Designing a minibinder against a Luteimonas STAS domain

A helical glutamine, its polar amide set among leucines and alanines, marked the binding site on the target, a STAS domain-containing protein from Luteimonas. The binder had 87 residues. Every structure and binding effect described here came from computation, not experiment.

Target sequence: MAVATLDRDLGIEASGALKTALAAHLHAPSVELDAGGVERVHTAGLQVLLAWWQARESAGRQTRWSGCSETLRSAAATLGLATALGLDGLDDTHTHNGEQPS

Starting binder: SVKEKLESFIKYSENLSGEEIRINLRIVKHLAKQPEKEGIKIIKMMFDDDEMSEEDAEILKKIMLKFKKIKDKKEYIKSLKEDAKEL

The predicted pose of the binder on its target:
């Protein structure tokens, strides 16, 4: 189990560093993403993250969130990427696809 | 200016992988379904300008909405460059 902790700034200037950091975990069989500290998000950061996430899914590797800030969740929702990033089902005790109460 | 914002976006887009272009097009498809206020918010995020006027955002939104069906990076970049010339 590998843990990848995302930096607080996923802005356009940070996207290269993000891509490099995620590449270190690209081939790990299982990765937990800790994004609880993310405070700034730009489309470039989400593009890098989703491309990496989807490459891992295509290879049959497991990726899951161990934490996701409201800033990151809100940005993903605004851009329509929440489902692709597995964020609409983060609360496994209640719902999938980002709806339903208990 | 809107022209300068679009030209910066083209330069950024030229460095994107094919997968990243497809993600951009997924964002555009989502944009096409949103009410005006949410669409402006999306455009501001795409062009990294929280202080963009609504007028400028609407111009860029019209340009972005042309790409709902494009999956080819070369066609995408060419179309953006043509739009920038008209600004």
């Amino acid at each position: 189990m590998a843990v990848a902790t995302l930096d607080r700034d996923l802005g356009i200037e940070a996207s290269g560093a993000l891509k490099t950091a995620l590449a270190a975990h690209l081939h790990a069989p299982s990765v937990e993403l800790d994004a609880g500290g993310v405070e700034r998000v730009h489309t470039a950061g989400l593009q890098v993250l989703l491309a990496w996430w989807q490459a891992r899914e295509s290879a049959g590797r497991q990726t899951r969130w161990s934490g996701c800030s409201e800033t990151l969740r809100s940005a993903a929702a605004t851009l329509g990427l929440a489902t692709a990033l597995g964020l609409d089902g983060l609360d496994d005790t209640h719902t999938h696809n980002g709806e339903q109460p208990s | 200016s809107v022209k300068e914002k679009l030209e910066s976006f083209i330069k950024y887009s030229e460095n994107l992988s094919g997968e990243e272009i497809r993600i951009n097009l997924r964002i555009v498809k989502h944009l096409a379904k949103q009410p005006e206020k949410e669409g402006i918010k999306i455009i501001k995020m795409m062009f990294d300008d929280d202080e963009m006027s609504e007028e400028d955002a609407e111009i860029l939104k019209k340009i972005m909405l042309k790409f709902k069906k494009i999956k080819d990076k070369k066609e995408y970049i060419k179309s953006l460059k043509e739009d920038a010339k008209e600004l």

That glutamine, target Gln47, initially hydrogen-bonded to binder Tyr12 and Asn24. The binder's second helix also reached target Lys19, Leu50 and Leu81, while its third lay against Thr43, Thr78 and Leu79. Each variant was made from the best design so far, the incumbent, and compared with it.

1. L16M+H30I ranked worse than the start. Binder His30, in helix 2, had hydrogen-bonded to the backbone of target Thr78. Isoleucine still packed on target Leu79 and Gly80 but had no polar group for that bond, a plausible cost. Loop residue 16 only grazed target Gln47, whether leucine or methionine.

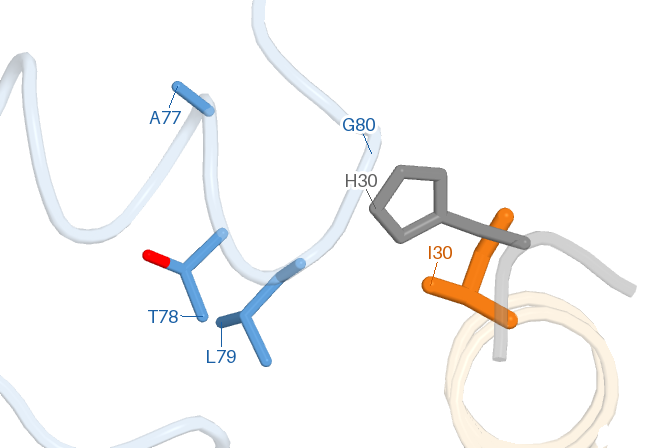
H30I beside target Thr78, Leu79 and Gly80, with the old side chain gray, the new one orange and target residues blue. These views use one predicted model apiece and draw its polar contacts as dashes; the text counts only contacts that most of the models share.

2. E19L+I23Y+M45N was predicted to bind far worse. In helix 2, Tyr23 gained a hydrogen bond to target Gln54 but gave up isoleucine's packing on Gln47 and Leu81. In helix 3, Asn45 bonded to target Val41 and Thr43 but lost methionine's packing on Ala75 and Thr78. Binder Leu19 made no lasting contact. The new polar bonds apparently could not replace the lost packing.

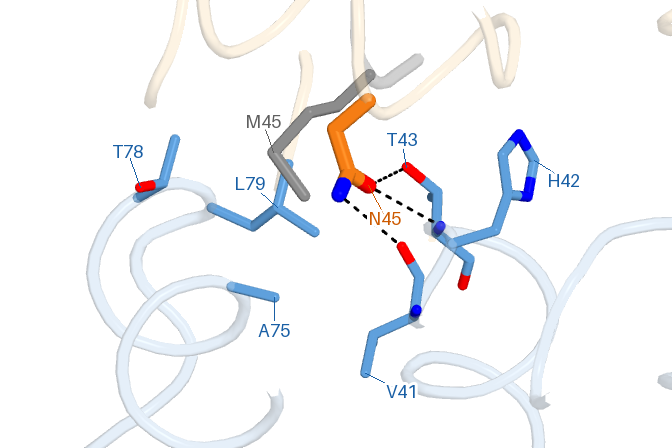
M45N among target Val41, His42, Thr43, Ala75, Thr78 and Leu79.

3. L16H+R26F+E38V was inferior by the score. Phe26, in helix 2, packed on target Leu81 as arginine had. Binder positions 16 and 38 lost their faint contacts, and binder Met45 lost a backbone hydrogen bond to target Thr43. These small changes identified no clear cause.

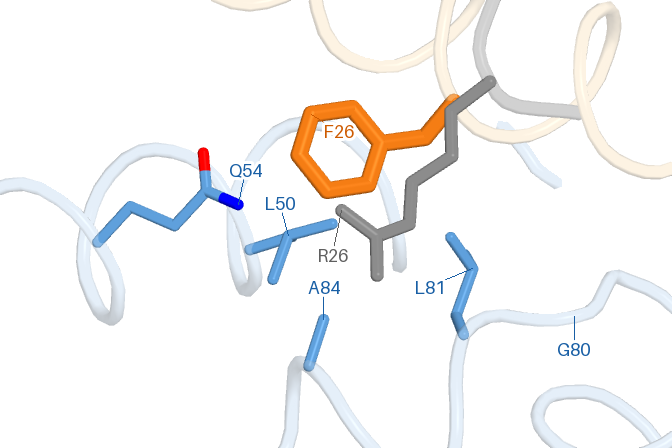
R26F near target Leu50, Gln54 and Leu81.

4. N24M+D48G was predicted to boost binding greatly and became the incumbent. Met24, in helix 2, packed on target Gln47 where asparagine had hydrogen-bonded, and loop Gly48 largely gave up aspartate's contact with target His42. Binder Glu20 gained a backbone hydrogen bond to target Gln47, His30 bonded to the backbone of target Gly80, and Ile42 reached target Leu79. Nonpolar packing or a freer loop may have seated the helices better, but neither edit was tested alone.

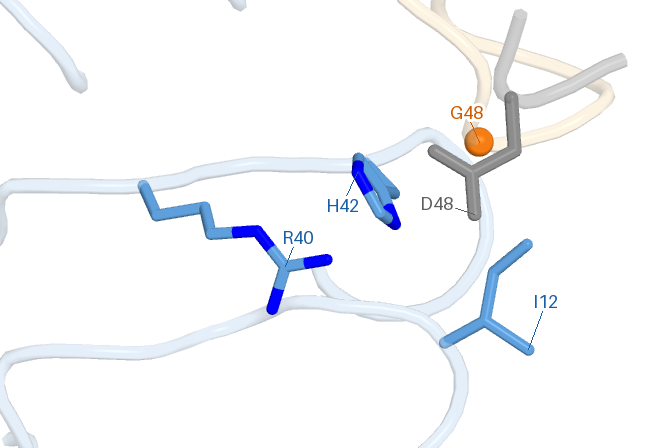
D48G near target Ile12, Arg40 and His42.

5. E20A+R26N+H30F, all in helix 2, ranked far below the new incumbent. Ala20 lost glutamate's salt bridge to target Lys19, and Asn26 had no lasting contact. Phe30 kept its packing but could not bond to the backbone of target Thr78 and Gly80. Losing polar anchors at both ends of the helix probably mattered.

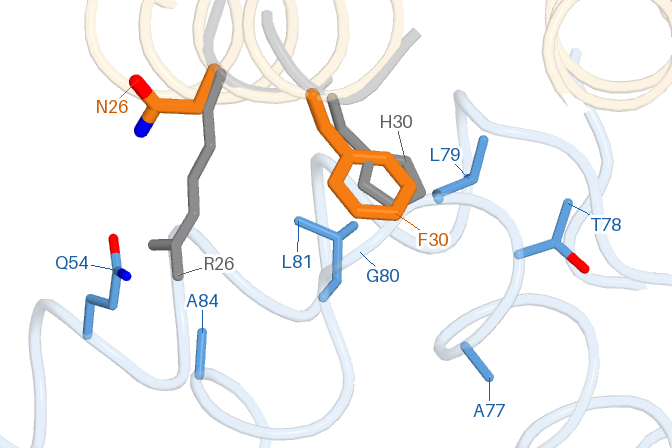
H30F and R26N near target Gln54, Thr78, Leu79, Gly80 and Leu81.

6. E20R+I23M+F47Y was predicted to be very harmful. Arg20 added packing on target Gln47 and Val48 but put a positive charge near target Lys19, likely turning attraction into repulsion. Binder Met23 kept isoleucine's partners, and binder residue 47, in helix 3, stayed off the interface.

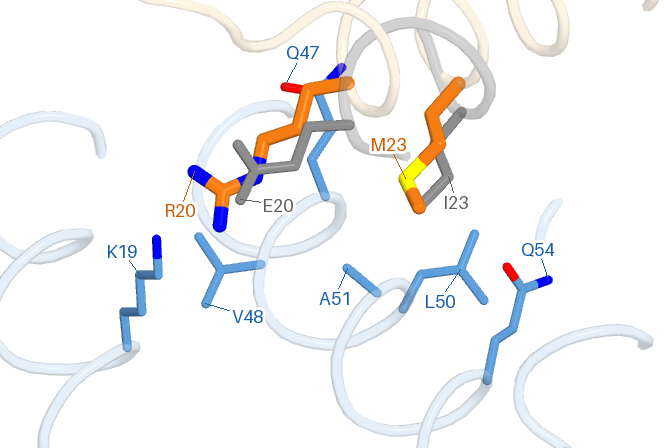
I23M and E20R near target Lys19, Gln47, Val48, Leu50 and Ala51.

7. E20Y+H30F was far inferior by the score. Tyr20 packed on target Gln47, Val48 and Ala51 but formed no salt bridge, and Phe30 again lacked histidine's hydrogen bonds. Aromatic surface seemed a poor trade for these polar interactions.

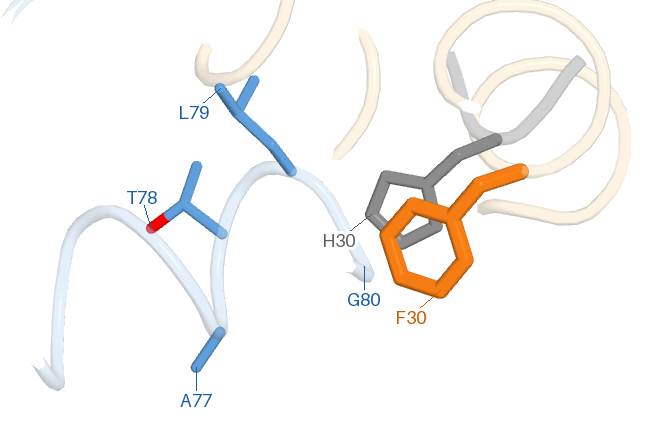
H30F against target Ala77, Thr78, Leu79 and Gly80.

8. I23G+M24Q+I42R ranked far worse, and the complex could not be modelled with confidence. Binder Ile23 had packed on target Gln47, Leu50 and Ala51, Met24 on Gln47, and Ile42, in helix 3, on Thr78 and Leu79. Removing one nonpolar side chain and making two others polar probably dismantled the core, though the new contacts were unknown.

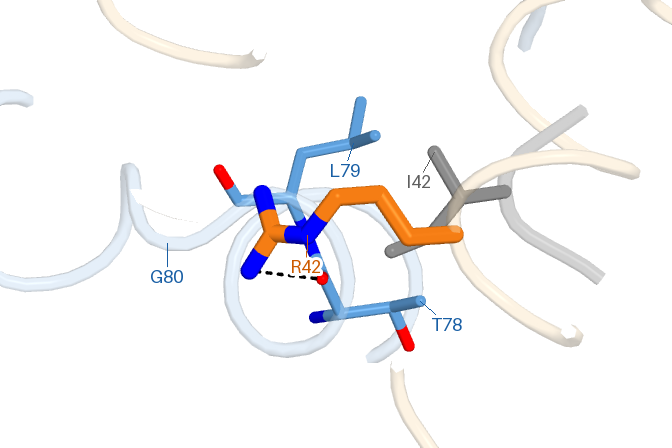
I42R near target Thr78, Leu79 and Gly80.

9. E19F+E20M+K41D was predicted to diminish binding sharply. Met20 packed on target Gln47 and Val48 at the expense of the salt bridge. In helix 3, the short Asp41 lost lysine's packing on target Thr78, while binder Phe19 found no steady partner. Either loss could have contributed.

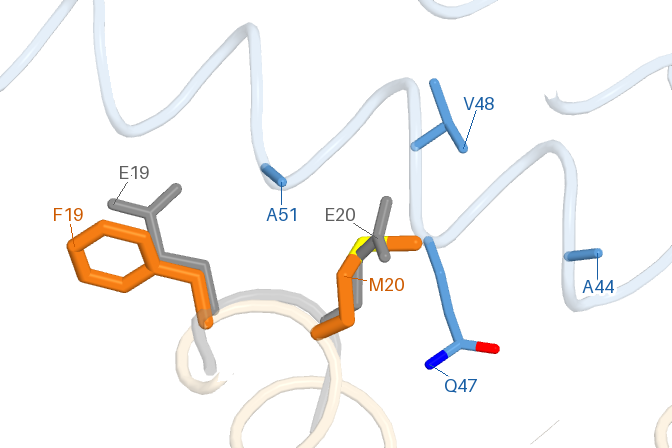
E20M and E19F near target Ala44, Gln47, Val48 and Ala51, with the old binder laid onto the new pose.

10. E20D+I23V was predicted to bind much worse. Each side chain lost just one carbon. Asp20 kept the salt bridge to target Lys19, while Val23 no longer packed on target Ala51. Preserving charge was not enough here, which suggested that reach mattered at one or both positions.

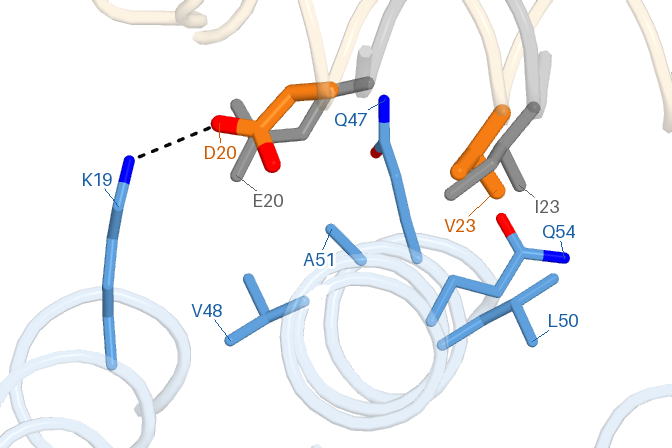
I23V and E20D near target Lys19, Gln47, Leu50 and Ala51.

11. M46I+F47R, both in helix 3, ranked worse. Ile46 kept the backbone hydrogen bond to target Thr43 and added packing there, while binder Arg47 made no lasting contact. The interface did not explain the decline.

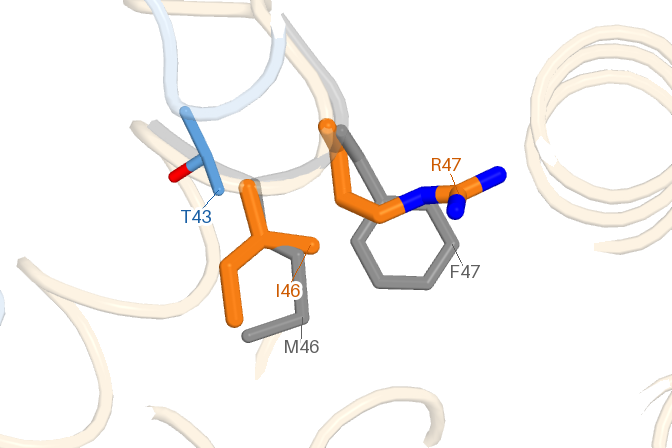
M46I and F47R with target Thr43.

12. E19D+H30N+M45L was predicted to be harmful. Asn30 bonded to the backbone of target Leu79 but lost histidine's packing and its bonds to Thr78 and Gly80, so polarity alone seemed insufficient. Branched Leu45 retained most of methionine's partners but missed target His42. Binder residue 19 remained marginal.

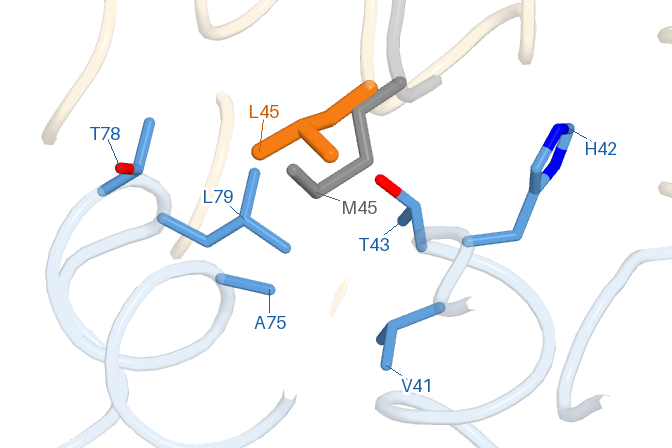
M45L among target His42, Thr43, Ala75, Thr78 and Leu79.

13. S8T+N15Q+L16M was far superior by the score and took over as the incumbent. Met16 packed on target Ala44 and Gln47, where leucine had only brushed Gln47, and binder Glu20 added packing on Gln47 and Val48. In helix 1, Thr8 stayed off the target, Gln15 grazed target Lys19, and Tyr12 shifted from target Ala44 toward Glu13. Methionine's flexible reach may have helped, but it had made no such contacts in variant 1, so any benefit probably depended on the surrounding sequence.

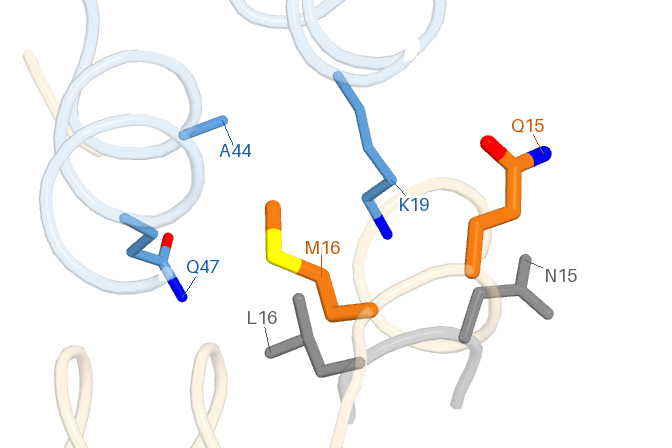
L16M and N15Q near target Lys19, Ala44 and Gln47.

14. I21M+M24K+R26V, all in helix 2, ranked far behind that incumbent. Binder Met24 had by then packed on both target Thr43 and Gln47, and lysine kept only Gln47. Val26 scarcely reached target Leu81, and Met21 had no steady contact. Thinner packing and a new charge in the interface were plausible costs.

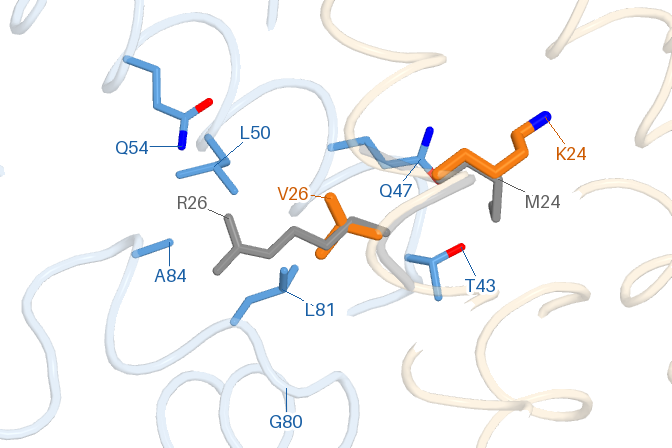
R26V and M24K near target Thr43, Gln47, Leu50 and Leu81.

15. E19K+E20L+I23V was predicted to diminish binding greatly. Leu20 matched glutamate's packing but lacked its salt bridge to target Lys19. Val23 fell short of target Ala51 and Leu81, and binder Lys19 only skimmed the surface. Both charge pairing and side-chain length may have counted.

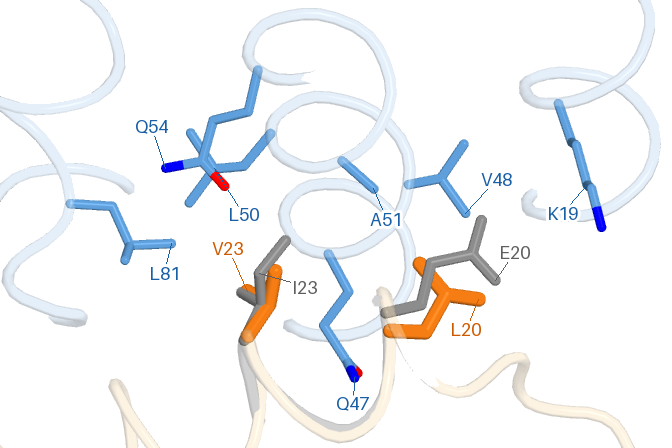
E20L and I23V near target Lys19, Gln47, Val48, Ala51 and Leu81.

16. Q15F+E38D was predicted to be harmless, ranking about level, and was not carried forward. Phe15 made a backbone hydrogen bond to target Lys19, and Asp38, in helix 3, lost a faint contact with target Thr78. Both side chains appeared peripheral.

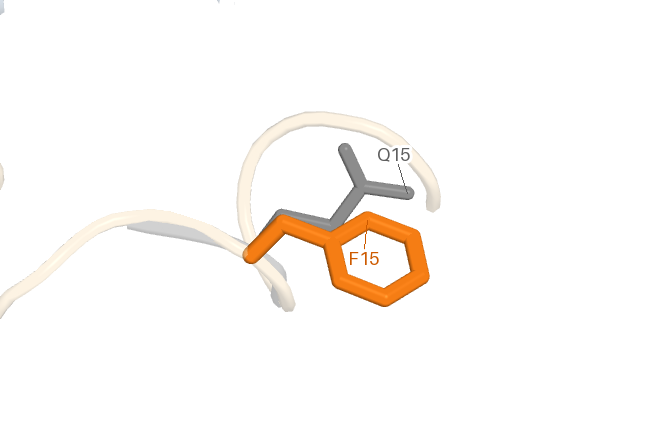
Q15F, with no target residue close enough to be drawn.

17. E20D+M45L ranked far worse. Asp20 again kept the salt bridge but lost glutamate's packing on target Gln47 and Val48, and Leu45 again missed target His42. Binder Met16 and Arg26 also lost their packing, suggesting that the shorter side chains had unsettled the wider fit.

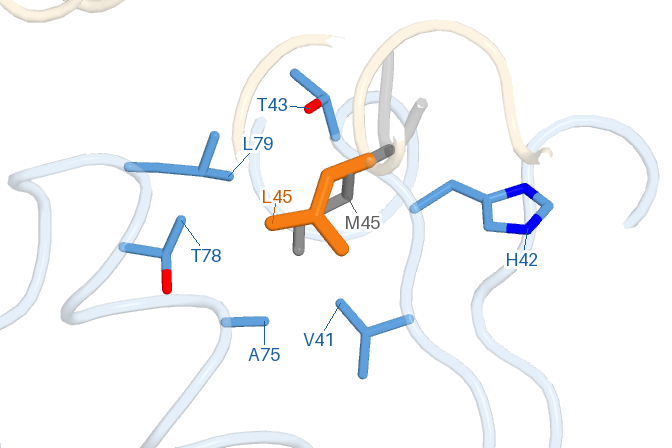
M45L near target Val41, His42, Thr43, Ala75 and Leu79.

The best design overall was variant 13, which carried S8T+N15Q+L16M+N24M+D48G. It ranked far better than the start, with a confidently predicted interface.

Final binder: SVKEKLETFIKYSEQMSGEEIRIMLRIVKHLAKQPEKEGIKIIKMMFGDDEMSEEDAEILKKIMLKFKKIKDKKEYIKSLKEDAKEL

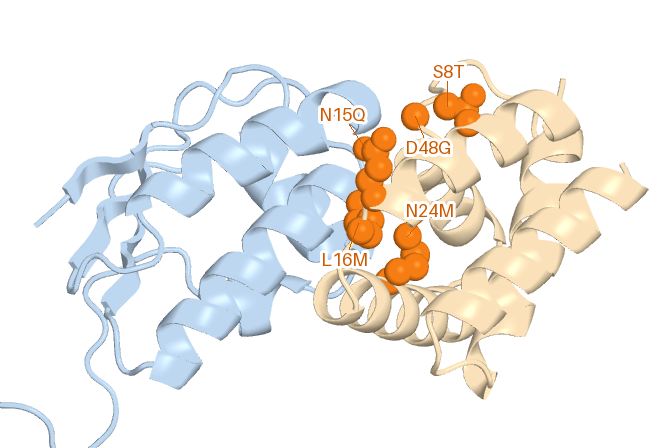
The final complex, with the target pale blue, the binder pale orange and side chains that differ from the start as orange spheres.

The predictions favored a nonpolar core flanked by polar anchors. In the core, binder Met16, Ile23 and Met24 surrounded target Gln47, Ile27 covered target Leu79 and Leu81, and Ile42 and Met45 packed on target Thr78 and Leu79. One anchor was binder Glu20, acidic enough to pair with target Lys19 and long enough to pack on Val48. The other was binder His30, whose ring both packed and hydrogen-bonded at the backbone around target Gly80. Long side chains at binder positions 26 and 41 reached target Leu81 and Thr78, and Gly48 accompanied one of the gains.

Because edits always came in groups, these preferences remained inferences. The predictions argued against removing or reversing the charge at binder position 20, replacing His30, making the core polar, and shortening residues 20, 23 or 45, even conservatively.